The target is a phage gp6-like head-tail connector protein from Enterococcus cecorum, possibly a single domain of it, and the binder is a nanobody.

Target sequence: MNKGMNLPERLKFCLEATIFKKTDEETLDILRKLQTDNTIVSIGKIPVHDFATAALIYLNVISYDENCTENTDYLLEVYTGFKKDYENGTLNL

Starting nanobody: QVQLVESGGGLVQAGGSLRLSCAASGSTYGIQIMGWYRQAPGKERELVAAISNNGRNKYYADSVKGRFTISRDNAKNTVYLQMNSLKPEDTAVYYCAAFDYVTMIEYWGQGTQVTVSS

The site is mostly helical. It includes the target's hydrophobic L11, I43, F51, Y74, L75, V78 and F82, the acidic E70, E77 and D85, and the loop residues K45 and L91. Both chains are numbered sequentially, without an antibody numbering scheme. All structures and effects on binding here are a model's predictions, presumably reasonable but not measured. Each trial was compared with the template, the best design up to that point.

## Trial 1: Y29->T/S52->D

The binder's Y29 (CDR1) lay against target F82, D85 and L91 and hydrogen-bonded to D85, while S52 (CDR2) met target Y74. The pair ranked far lower, and the binder could not be placed reliably. Threonine may be too short to replace the ring, or aspartate may be costly to bury.

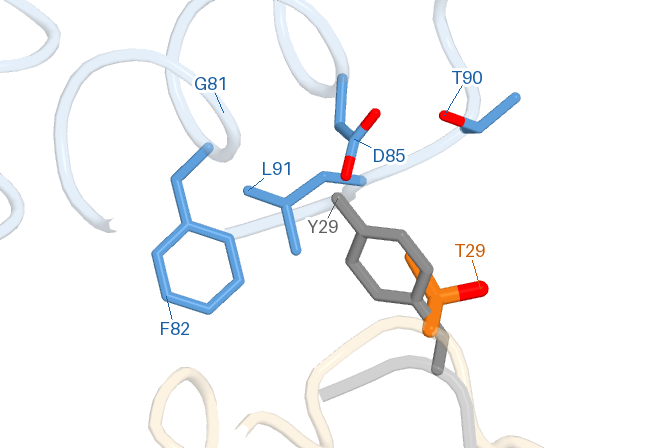
Y29->T near target F82, D85 and L91, with the old side chain gray, the new one orange and target residues blue. Here and below, any dashes link polar atoms that lie close in one sampled model; the text follows the consensus of the predictions, so the two can differ.

## Trial 2: S52->T/A97->R

S52 rested against target Y74, and A97 (CDR3) grazed target I43. Predicted binding was much worse, with no dependable pose. Arginine plausibly brings too much bulk and charge beside I43, though threonine could also crowd Y74.

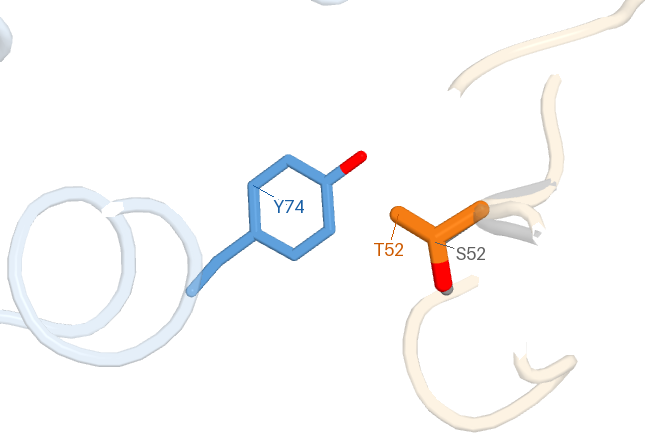
S52->T beside target Y74, with the variant laid onto the template's pose.

## Trial 3: Y29->F/I33->L

Y29 gave its hydroxyl to target D85, and I33 (CDR1) sat against target I43 and G44. This variant ranked far worse, and its placement was uncertain. Phenylalanine cannot make the side-chain hydrogen bond and leucine branches differently, so either could be responsible.

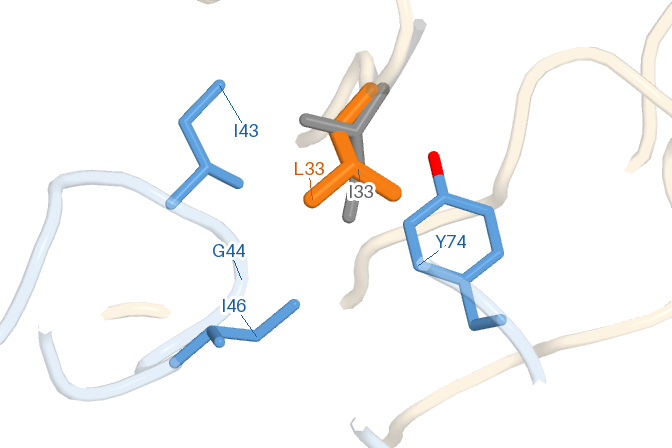
I33->L near target I43, G44 and Y74, overlaid on the template's pose.

## Trial 4: F99->N

In CDR3, F99 touched target L11, V41 and S42. The mutation was predicted to be harmful, leaving no trustworthy pose. A small polar amide probably suits this largely nonpolar patch poorly.

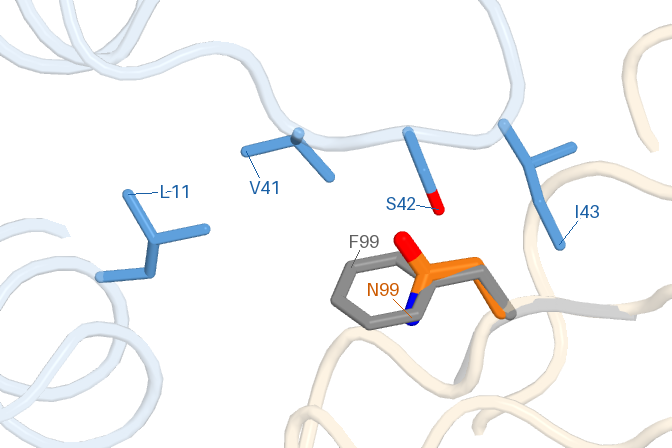
F99->N among target L11, V41, S42 and I43.

## Trial 5: Q32->E/M104->F

Q32 (CDR1) made a backbone hydrogen bond to target Y74 and touched V78 and F82. M104 (CDR3) lay on target P8 and L11. The pair ranked higher and became the template.

E32 gave up F82 but added a second hydrogen bond to Y74, while F104 extended its reach to K12 and L15. Both the carboxylate acceptor and the broader hydrophobic ring may have helped.

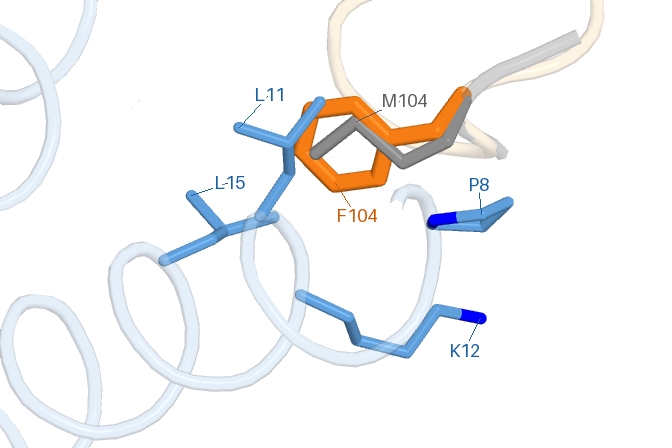
M104->F against target P8, L11, K12 and L15.

## Trial 6: G35->K

G35, at the end of CDR1, only brushed target I43. With lysine the design was predicted to bind far worse and had no reliable pose. There is probably little room for a long, charged side chain next to this isoleucine.

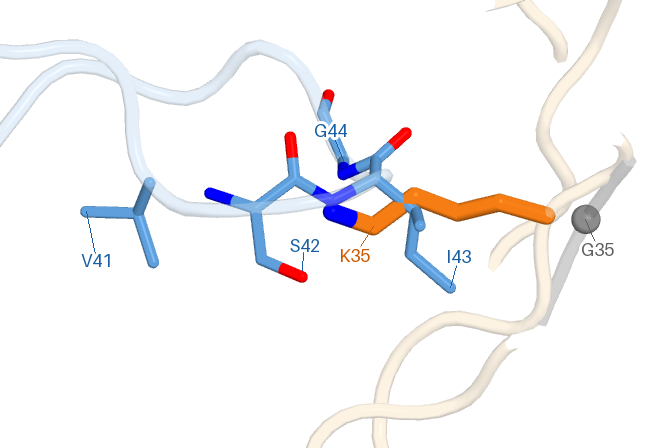
G35->K near target V41, S42, I43 and G44, superimposed on the template's pose.

## Trial 7: A98->W/V102->R

In CDR3, A98 skimmed target I43, and V102 nestled against target F82 and L91. The result ranked much lower, without a credible placement. Tryptophan may have distorted the base of the loop, or arginine may have spoiled a hydrophobic contact.

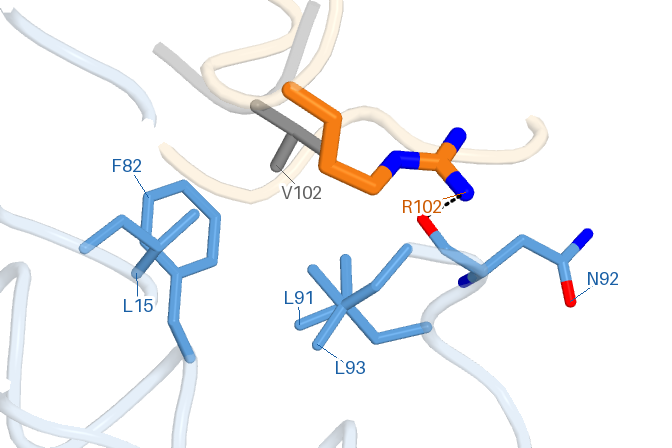
V102->R near target L15, F82, L91 and L93.

## Trial 8: Y101->F

Y101 (CDR3) sat among target F51, Y74, L75 and F82. Removing its hydroxyl was predicted to be helpful, and the mutation was kept.

F101 retained all of these neighbours, although binder A97 eased off target I43. The hydroxyl had no evident hydrogen-bond partner on the target, so a plain ring was probably cheaper to bury.

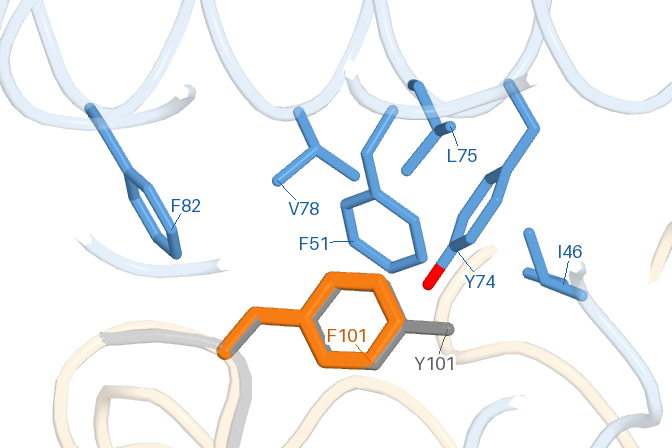
Y101->F among target F51, Y74, L75 and F82.

## Trial 9: G35->L/F101->L

G35 lay at the edge of target I43, and F101 occupied the pocket of target F51, Y74, L75 and F82. The variant ranked far worse and could not be positioned with confidence. Leucine may underfill that aromatic pocket, but bulk at 35, as in trial 6, could account for the loss by itself.

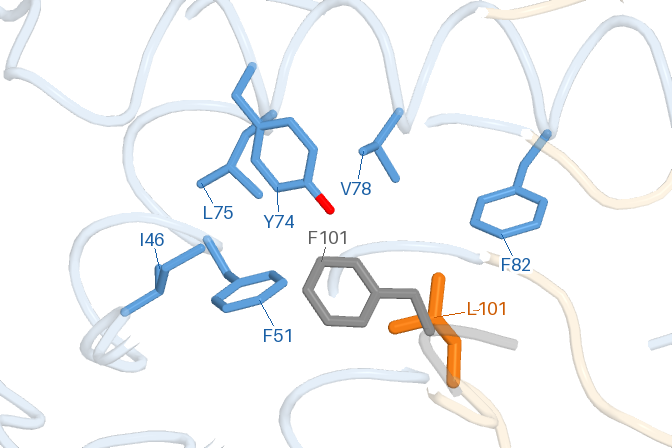
F101->L among target F51, Y74, L75 and F82.

## Trial 10: N53->K/F99->L

N53 (CDR2) was in faint contact with target Y74, and F99 touched target L11 and V41. Together the mutations were predicted to improve binding, and both entered the template.

K53 stayed peripheral, while L99 shifted onto target I43. Binder E32 lost its backbone hydrogen bond to Y74, and F104 lost L15. Given trial 4, position 99 seems to need a hydrophobic side chain but not a ring, though the gain cannot be assigned to leucine alone.

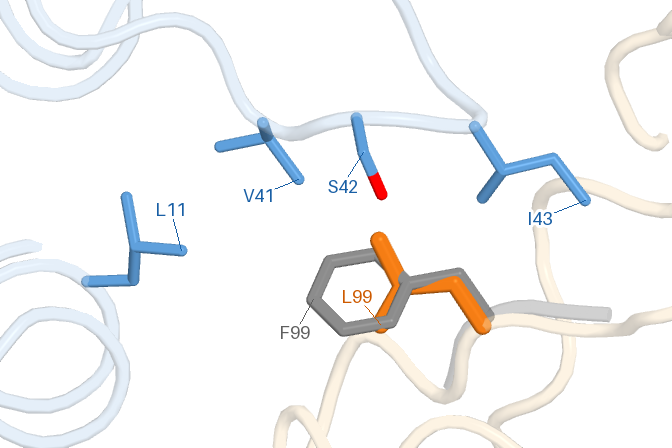
F99->L near target L11, V41, S42 and I43.

## Trial 11: I33->L/R56->K

I33 spanned target I43, G44 and Y74, and R56 (CDR2) formed a salt bridge with target E77. These conservative mutations ranked lower.

L33 held only I43, and K56 scarcely reached E77. The binder's A50, N54 and F101 also lost contact with I43, Y74 and L75, respectively. Isoleucine's shape, arginine's reach or both probably mattered.

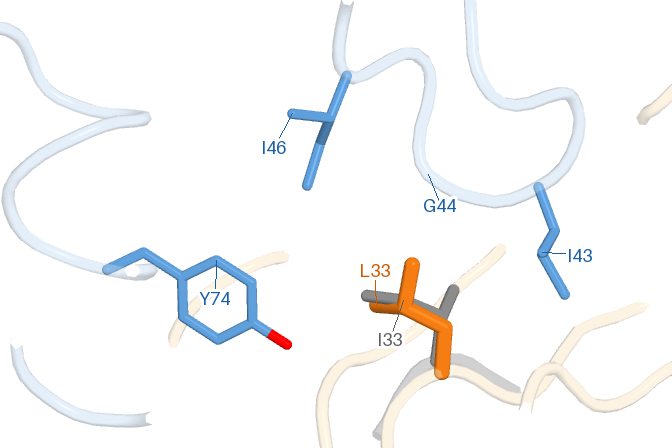
I33->L beside target I43, G44 and Y74.

## Trial 12: G35->A/R56->Y

G35 bordered target I43, and R56 paired with target E77. The combination was predicted to be harmful.

A35 remained marginal, and Y56 found no lasting partner. Binder Y37 gained a hydrogen bond to the backbone of target S42, while A97 and E106 replaced L47 and A50 against I43. Losing the salt bridge is a likely cause, although even a methyl at 35 may have shifted the fit.

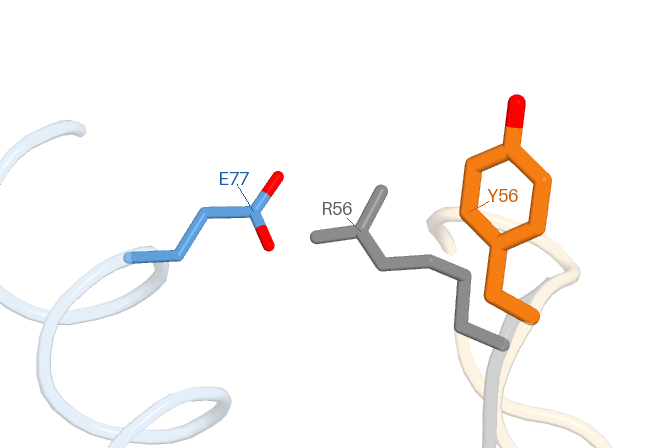
R56->Y near target E77.

## Trial 13: E32->D/F104->Y

E32 hydrogen-bonded to target Y74 and touched V78, while F104 covered target P8, L11, K12 and F51. The design ranked far lower.

D32 kept the hydrogen bond but leaned on Y74 instead of V78, and Y104 kept the same neighbours. Binder F101 traded L75 for V78, and A50 and N54 lost I43 and Y74. A shorter acid or a buried hydroxyl may have hurt, but the contacts hardly explain so large a drop.

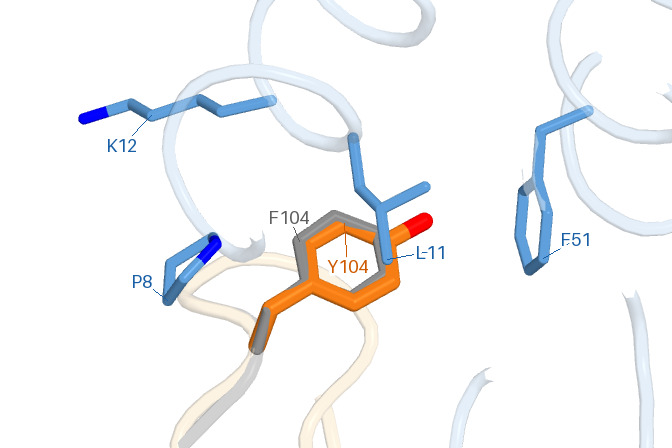
F104->Y against target P8, L11, K12 and F51.

## Trial 14: G30->L

G30 (CDR1) had no stable contact with the target. Leucine there was predicted to bind much worse.

L30 reached target L91, but neighbouring Y29 lost its packing against F82 and D85, and F101 lost L75. The added bulk apparently displaced more valuable contacts than it made.

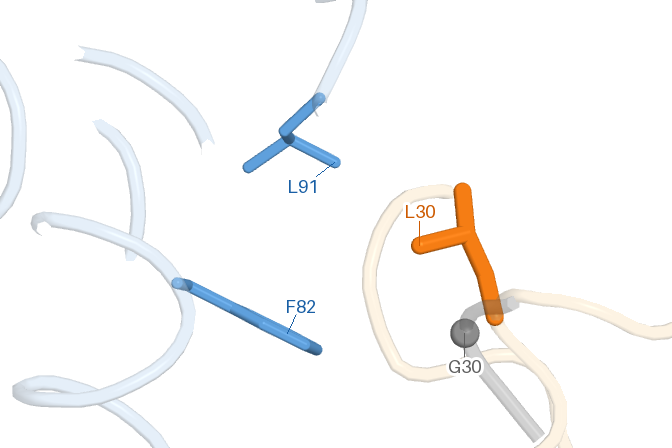
G30->L near target F82 and L91.

## Trial 15: G30->A

The same free-standing glycine became alanine. This was predicted to be harmless but no improvement, so the template stayed.

A30 grazed target F82, and binder V102 lost L91. Size, more than any need for glycine, therefore seems to limit this position.

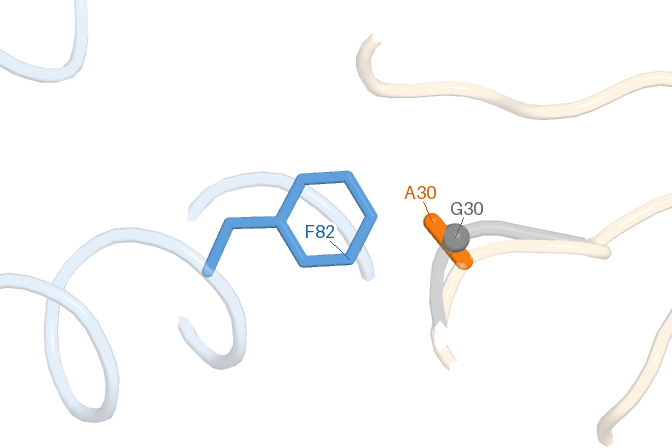
G30->A near target F82.

## Trial 16: M34->I/A97->V

M34 (CDR1) and A97 each made only glancing contact with target I43. The pair ranked about the same and was not kept.

I34 remained marginal, and V97 settled against I43 as binder A50 lost it. One small hydrophobic contact seems to have replaced another.

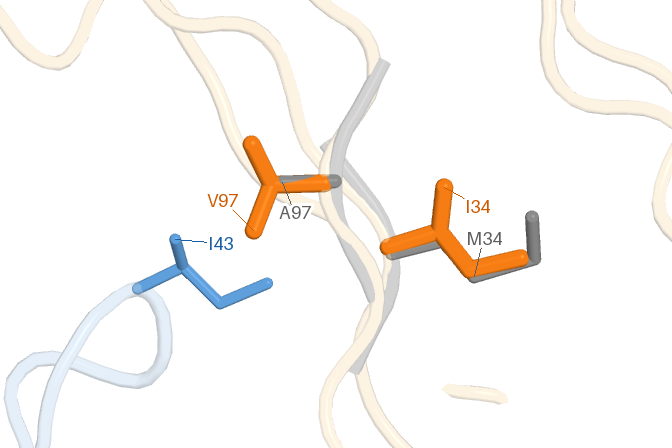
M34->I/A97->V beside target I43.

## The final design and the target's preferences

The best design came from trial 10 and carried Q32->E/N53->K/F99->L/Y101->F/M104->F. It ranked far better than the start, with a confidently predicted interface.

Final nanobody: QVQLVESGGGLVQAGGSLRLSCAASGSTYGIEIMGWYRQAPGKERELVAAISKNGRNKYYADSVKGRFTISRDNAKNTVYLQMNSLKPEDTAVYYCAALDFVTFIEYWGQGTQVTVSS

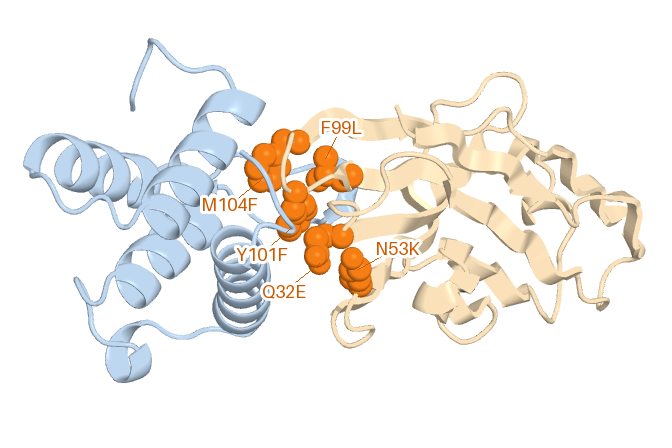
The final complex, with the target pale blue, the binder pale orange and side chains that differ from the start as orange spheres.

The predictions favor a hydrophobic CDR3. The clearest preference is phenylalanine over tyrosine at binder 101, against target F51, Y74, L75 and F82. F104 covers the target's P8, L11 and K12, and V102 meets F82 and L91. Target I43 is enclosed by the binder's I33, Y37, L47, A50 and L99.

Around this core, the favored design keeps Y29 bonded to target D85, E32 to Y74, N54 and R56 to E77, and N57 to E70, with a small S52 against Y74. Support for keeping Y29, E32, I33, S52, R56, V102 and F104 comes from paired mutations, so their separate contributions are uncertain.

The predictions disfavor bulky side chains at binder 30 and 35, a polar one at 99, and probably large or charged ones at 97, 98 and 102. An added contact was no benefit when it displaced existing ones.